The target is small ribosomal subunit protein bS6 from Spirochaeta thermophila.

Target sequence: MTSLAISLKMVRQAEKRRKTVRTYELVCVFRSEQELYAQGKQKTVEVLSKHEAQIQKEEDMGERQLAYQIKKQTRGHYYVWVFNAKPEIISKLEHDLKYIPEVLRFLVTRVDTK

Starting nanobody, numbered sequentially along the chain: QVQLQESGGGLVQAGGSLRVSCAASGRAFRLLVMAWFRQAPGKEREFLAAMDIFGYAKYGDSVRGRFTISRDYAKNSVDLQLDGLRPEDTAVYYCAAGGDFGSVDSPGGYDYWGQGTQVTVSS

Predicted structure:
Amino acid sequence: MTSLAISLKMVRQAEKRRKTVRTYELVCVFRSEQELYAQGKQKTVEVLSKHEAQIQKEEDMGERQLAYQIKKQTRGHYYVWVFNAKPEIISKLEHDLKYIPEVLRFLVTRVDTK
Amino acid sequence: QVQLQESGGGLVQAGGSLRVSCAASGRAFRLLVMAWFRQAPGKEREFLAAMDIFGYAKYGDSVRGRFTISRDYAKNSVDLQLDGLRPEDTAVYYCAAGGDFGSVDSPGGYDYWGQGTQVTVSS
Repeated sequence: MTSLAISLKMVRQAEKRRKTVRTYELVCVFRSEQELYAQGKQKTVEVLSKHEAQIQKEEDMGERQLAYQIKKQTRGHYYVWVFNAKPEIISKLEHDLKYIPEVLRFLVTRVDTK
Repeated sequence: QVQLQESGGGLVQAGGSLRVSCAASGRAFRLLVMAWFRQAPGKEREFLAAMDIFGYAKYGDSVRGRFTISRDYAKNSVDLQLDGLRPEDTAVYYCAAGGDFGSVDSPGGYDYWGQGTQVTVSS
């Protein structure tokens, strides 16, 4: 294998990694109290920005009944972000979200392109 | 929009098992709760099981301990494992989606429905 062929393979692999961006949905359940909801939402946007997630769409799903109590809450405020990011940052994103006290629950799923 | 397609129904002998599956098209946020109901001829739809997007499950009284609901987020599907089947379990099994957990046992709490899959349990 020639030195040029090795160099071209490395360039193509780097280009492929740079182009590997996937679309994800983040569903969050926030504390429903207005100030806590606002703080939780802002902190979540900051986490997305920190990891260079490109927000494509936001949907406010409103206050809804929880399946079970979380910190004595029977209701929570559901919010959805659709964003583009490299797969490698998803675990880091989830780690950061875990420590936002205003987030009661969250789920990150990859969007099915079909 | 969301489309729901059930599969896996069929004929099975009493005491047997069957797995019905519901494939969903659509975004996860439109599928916050997914559920299974069934309807025998001349009867109202009966709640069997529901699961929210985070994996918490609720079961109808008649099927507790025999049926198990699960979700596969990669396939965007919800399955119902039917164990210990009896002739009275014979019905069309329907998948439903939407709503919130406050009304999971009511058919009126769901925005989307599949066409159903027939399960027939023989003696």

Nothing was tested at the bench: all structures and effects on binding are a model's predictions.

## Variant 1: F54Y

In the starting design, the first reference, F54 of CDR2 lay against target V29, Y78, R105, F106 and L107 and hydrogen-bonded to R105 through its backbone. F54Y was a far poorer predicted binder and was dropped. The model found no reliable placement for it. Tyrosine adds only a hydroxyl, so this largely hydrophobic site may lack room or a partner for a polar tip.

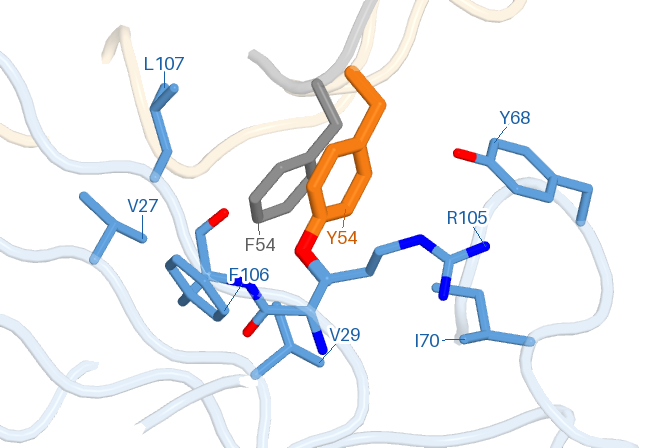
F54Y near target V29, R105, F106 and L107, with the old side chain gray, the new one orange and target residues blue. In every panel, a dashed line is a polar contact in that particular model; the text goes by what most predictions agree on, which may be fewer bonds.

## Variant 2: D52A and I53T

These changes replaced CDR2 residues D52, which touched target A67, and I53, which touched target L107. Predicted binding was much weaker, and neither was kept. No dependable binding geometry emerged. Losing the carboxylate, putting a polar group beside a leucine, or both could have been responsible.

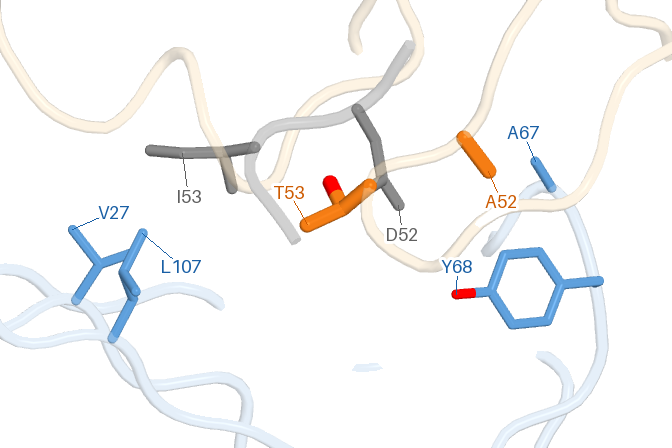
D52A and I53T with target V27, A67, Y68 and L107.

## Variant 3: D100A

D100 of CDR3 only grazed target R64 and Q65. Replacing it with alanine was predicted to impair binding, so the reference stood. A100 still brushed R64, but binder L32, Y73 and F101 lost contact with target R64, L107 and A67, respectively. Binder R27 and I53 newly reached target V111 and V27. The aspartate may have helped position the loop or complemented the nearby arginine's charge.

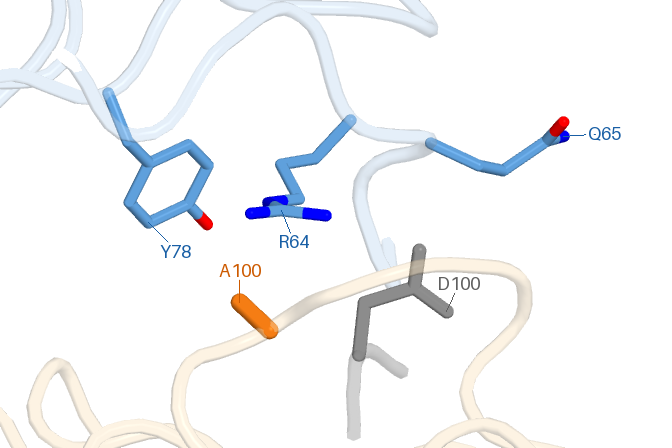
D100A with target R64, Q65 and Y78.

## Variant 4: I53F

Binder I53, which rested on target L107, became phenylalanine. This change was predicted to destabilize the complex and was discarded. The ring kept L107 and, along with binder F54, reached target V27. In CDR1, however, A28 lost its backbone hydrogen bond to target E25, and F29 left target M61. The extra bulk probably shifted the nanobody at CDR1's expense.

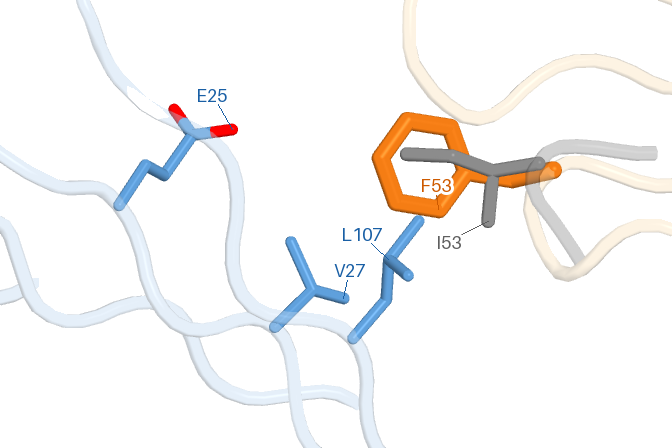
I53F with target E25, V27 and L107.

## Variant 5: F101P

Proline replaced F101 of CDR3, which had leaned on target A67. The variant was a better predicted binder and became the reference. P101 sat against target R64 and Y78, and binder G102 gained a backbone-to-backbone hydrogen bond with target Q65. Proline restricts the main chain and may have held CDR3 in a shape suited to pairing with this target loop.

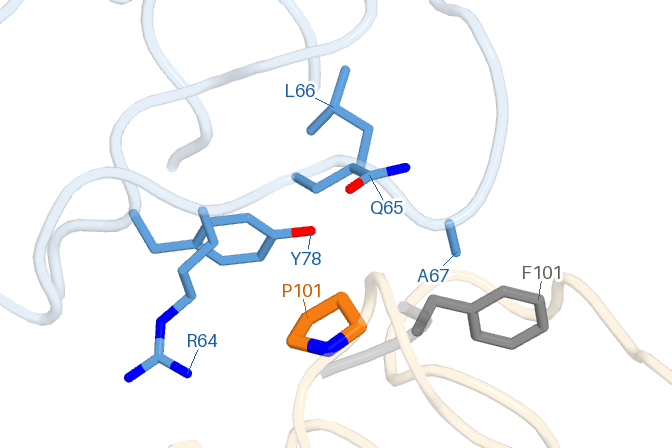
F101P with target R64, Q65, A67 and Y78.

## Variant 6: D100I

Binder D100, still at the fringe of target R64 and Q65, was changed to isoleucine. Predicted binding was far weaker, and the aspartate stayed. The variant could not be docked with any certainty. Like alanine, isoleucine removed the charge, and its branched bulk may also have distorted the loop.

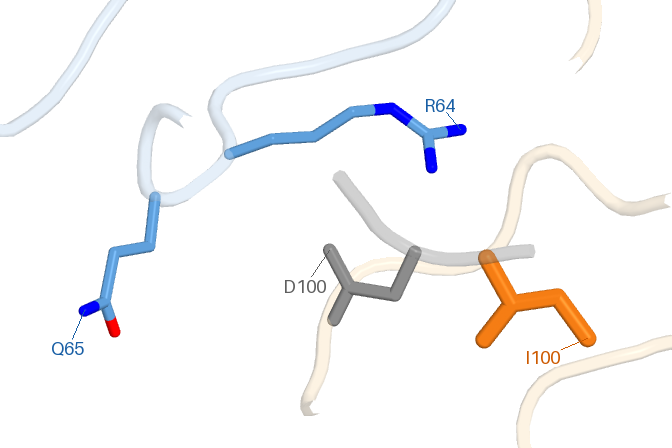
D100I near target R64 and Q65, with the variant laid onto the earlier design's pose.

## Variant 7: D52N

In the reference, binder D52 made only glancing contact with target A67 and Y68. Asparagine there was predicted to destabilize the complex severely and was rejected. No clear binding arrangement remained. The two side chains are nearly the same size, which points to the charge or hydrogen-bonding pattern of the carboxylate, although the contacts did not reveal its role.

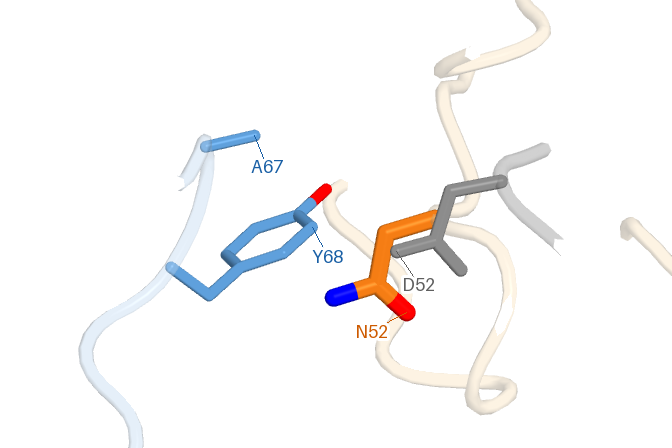
D52N with target A67 and Y68.

## Variant 8: L32R and Y56L

L32 of CDR1 had nestled against target M61 and Y78, and Y56 of CDR2 against target A67 and Y68. With arginine and leucine in their places, the nanobody was a much poorer predicted binder, and the reference was unchanged. Its position on the target was uncertain. Arginine brought charge to a hydrophobic patch and leucine removed an aromatic face, but their effects could not be separated.

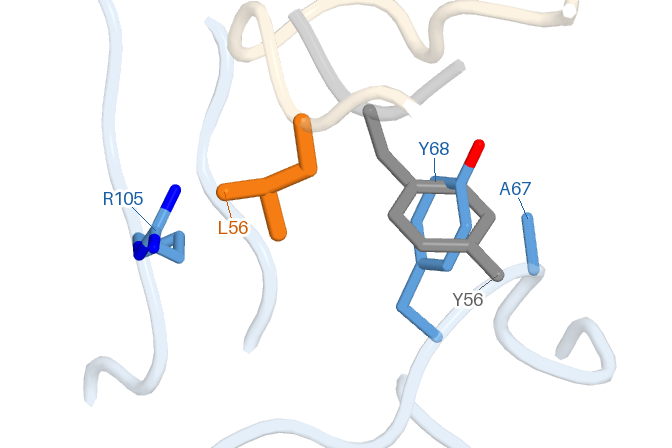
Y56L with target A67, Y68 and R105.

## Variant 9: L32I and D100L

This variant altered binder L32, in contact with target M61 and Y78, and D100, just within reach of target R64 and Q65. The pair was predicted to impair binding greatly and was set aside. The model did not settle on a complex. The earlier results at position 100 make the lost aspartate a plausible cause, leaving the effect of L32I unknown.

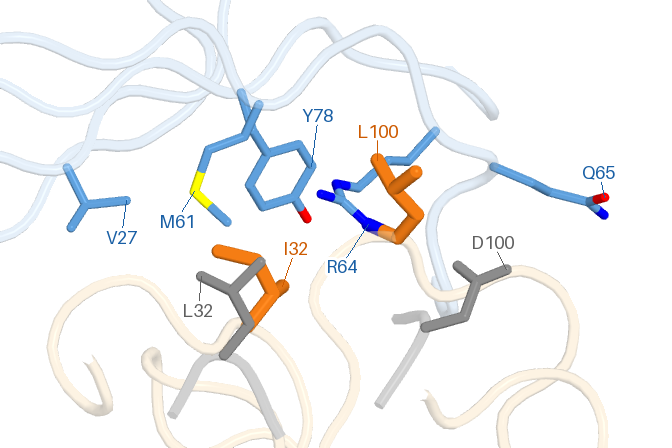
L32I and D100L with target M61, R64, Q65 and Y78.

## Variant 10: F29Y and G99Q

F29 of CDR1 had covered target E59, M61 and V80, while G99 of CDR3 scarcely met target R64. Together, F29Y and G99Q were predicted to stabilize the complex, and both entered the reference. Y29 kept the ring's contacts and added target E25. Q99 lay against target M61 and formed a backbone hydrogen bond to R64, and binder P101 gained target A67. A hydroxyl may suit a site bordered by glutamates, and glutamine may fill space that glycine left empty, but neither was tried alone.

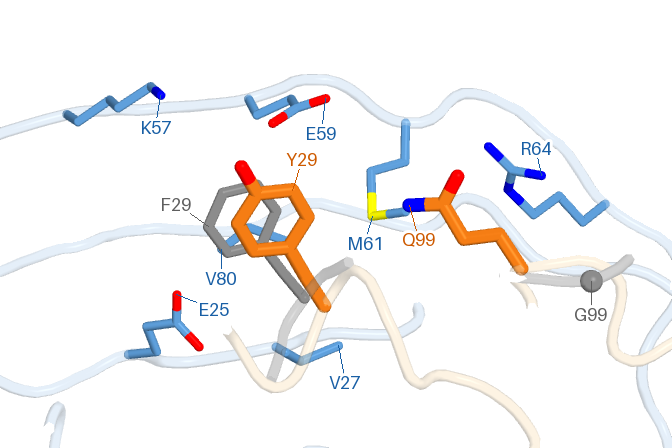
F29Y and G99Q with target E25, E59, M61, R64 and V80.

## Variant 11: I53V

Binder I53, still seated on target L107, was shortened to valine. Predicted binding was weaker, so isoleucine was retained. V53 only skimmed target V27 and L107. Binder F54 gained a backbone hydrogen bond to target R105, but binder R27 and P101 lost target V111 and A67. With phenylalanine also disfavored, this position seemed to need a closely matched size.

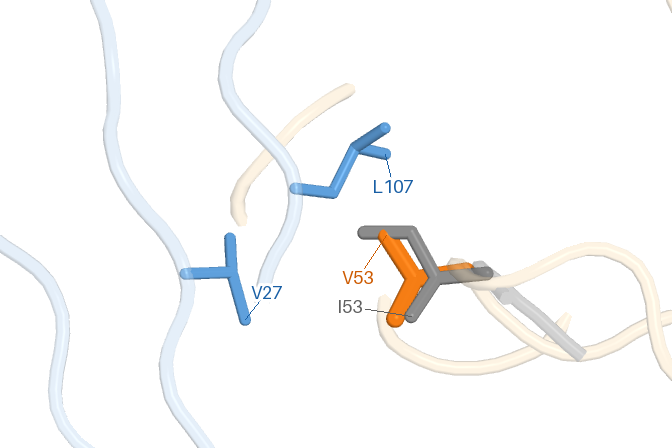
I53V with target V27 and L107.

## Variant 12: A28H and F54Y

The backbone of binder A28 had hydrogen-bonded to target E25, and F54 had pressed against target V29, R105, F106 and L107. Changing both gave a far poorer predicted binder, which was not taken forward. It had no well-defined position on the target. F54Y alone had done comparable damage, so little could be inferred about the histidine.

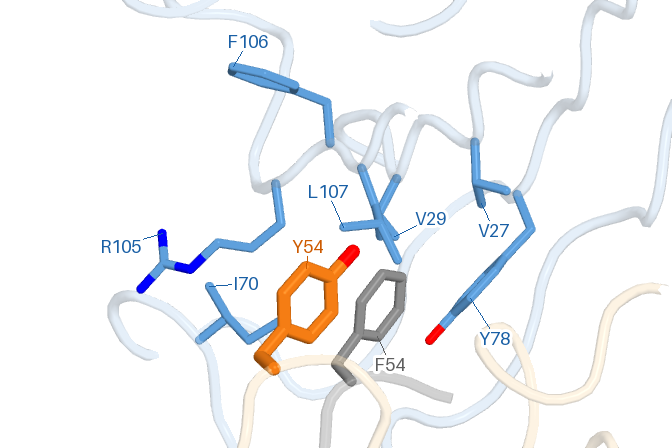
F54Y with target V29, R105, F106 and L107.

## Variant 13: Y29L and Y56Q

Two binder tyrosines were replaced: Y29, which spanned target E25, E59, M61 and V80, and Y56, which met target A67 and Y68. The changes were predicted to destabilize the complex strongly, and both tyrosines stayed. No trustworthy placement was found. Broad aromatic surfaces may matter at either site or both, since neither change was isolated.

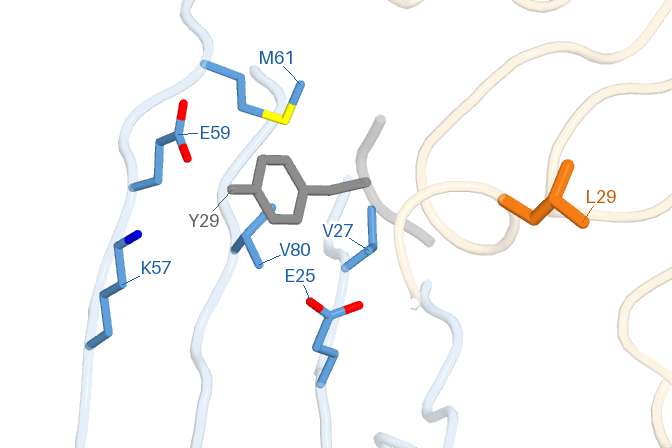
Y29L near target E25, E59, M61 and V80, with the variant laid onto the earlier design's pose.

## Variant 14: F54M

Methionine took the place of binder F54 against target V29, R105, F106 and L107. Predicted binding was much weaker, and the reference held. The model left the binding mode unresolved. Methionine is hydrophobic but flexible, so this result and F54Y suggest that the site favors a rigid, flat, wholly nonpolar side chain.

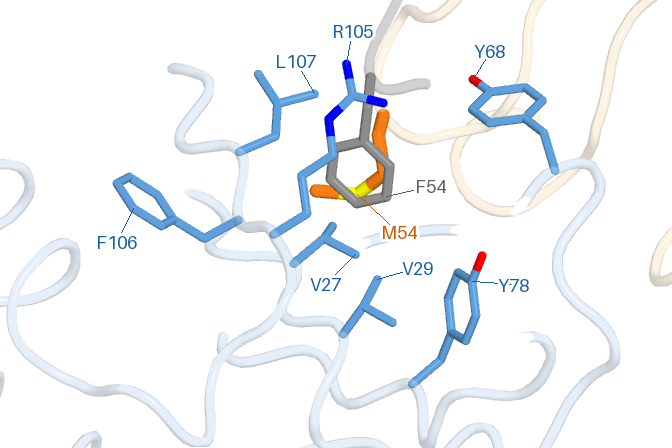
F54M with target V29, R105, F106 and L107.

## Variant 15: P101S and G102T

Binder P101 had contacted target A67 and Y78, and G102 had paired its backbone with that of target Q65. Substituting serine and threonine was predicted to impair binding badly, and neither change was adopted. S101 only brushed Q65 and A67, while T102 touched Q65 without the backbone bond. In CDR1, R27 lost target V111, A28 its bond to target E25, and Y29 target E59. The proline-glycine pair probably supported a loop shape that also kept CDR1 seated.

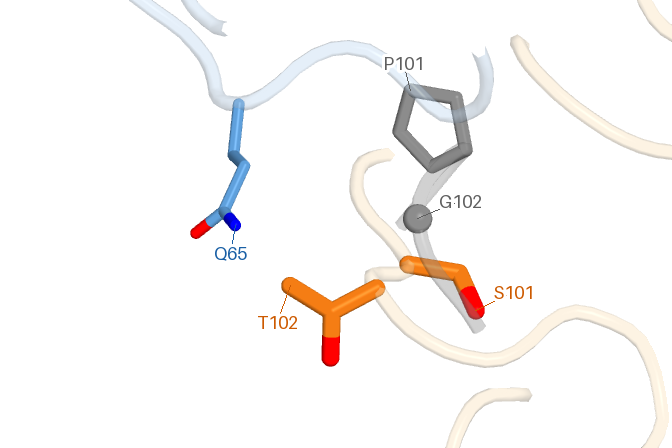
P101S and G102T near target Q65, with the old binder laid onto the new pose.

## Variant 16: D52E

Binder D52, touching target A67, was lengthened to glutamate. The change was predicted to improve binding, and this variant became the reference. E52 lay against both A67 and Y68 of the target. The added methylene probably extended its reach while preserving the carboxylate that asparagine and alanine lacked. No salt bridge to the target appeared, so the need for an acid remained unexplained.

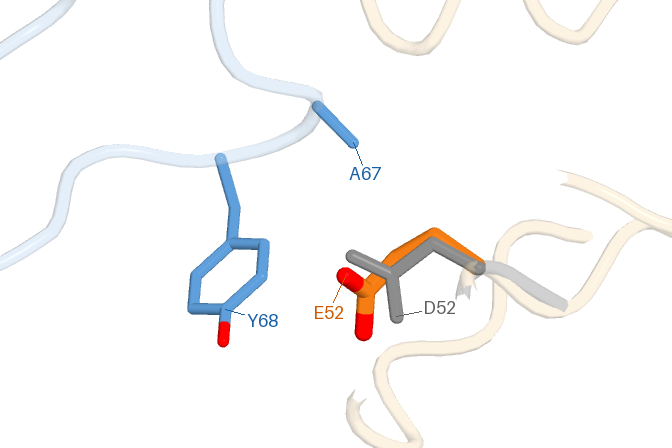
D52E with target A67 and Y68.

## Variant 17: G102H

Histidine replaced binder G102, whose backbone had bonded to that of target Q65. The result was a poorer predicted binder, and glycine was kept. H102 lay against Q65 and hydrogen-bonded to it and to the backbone of target L66, while binder L32 and Y73 gained target R64 and T109. However, the backbone pairing disappeared, as did the links from binder R27, A28 and E52 to target V111, E25 and A67. As with threonine, a side chain here may have displaced the loop.

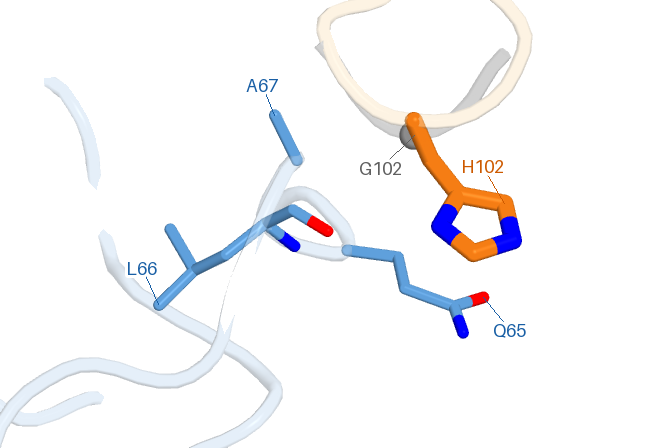
G102H with target Q65, L66 and A67.

## The resulting design

Variant 16 was the best overall. It carried F29Y, D52E, G99Q and F101P and was a far better predicted binder than the start, with a well-defined modelled interface.

Final sequence: QVQLQESGGGLVQAGGSLRVSCAASGRAYRLLVMAWFRQAPGKEREFLAAMEIFGYAKYGDSVRGRFTISRDYAKNSVDLQLDGLRPEDTAVYYCAAGQDPGSVDSPGGYDYWGQGTQVTVSS

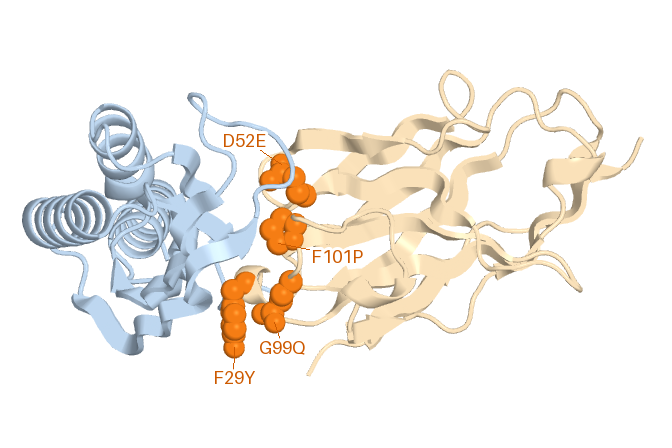
The final complex, with the target pale blue, the binder pale orange and side chains that differ from the start as orange spheres.

## What the predictions favor

On the target's strands, the predictions favor phenylalanine at binder position 54, against V29, R105, F106 and L107, and isoleucine at 53, on L107. Tyrosine or methionine at 54, and phenylalanine or valine at 53, are best avoided.

Along target R64 to Y68, they favor glutamate at binder 52, aspartate at 100, and proline and glycine at 101 and 102, whose backbones bonded to target A67 and Q65 in the final model. Removing either acid or adding a side chain at 102 was predicted to impair binding every time.

Support is less direct for binder Y29 across target E25, E59, M61 and V80, L32 and Q99 at target M61, and Y56 at target A67 and Y68, because these positions changed only in pairs. Binder R27, which formed a salt bridge with target E25, and framework Y73, on target L107, were never varied.

New local contacts did not ensure stronger predicted binding. The backbone hydrogen bond from binder A28 to target E25 looks worth protecting, since several poorer variants lost it through changes in other loops.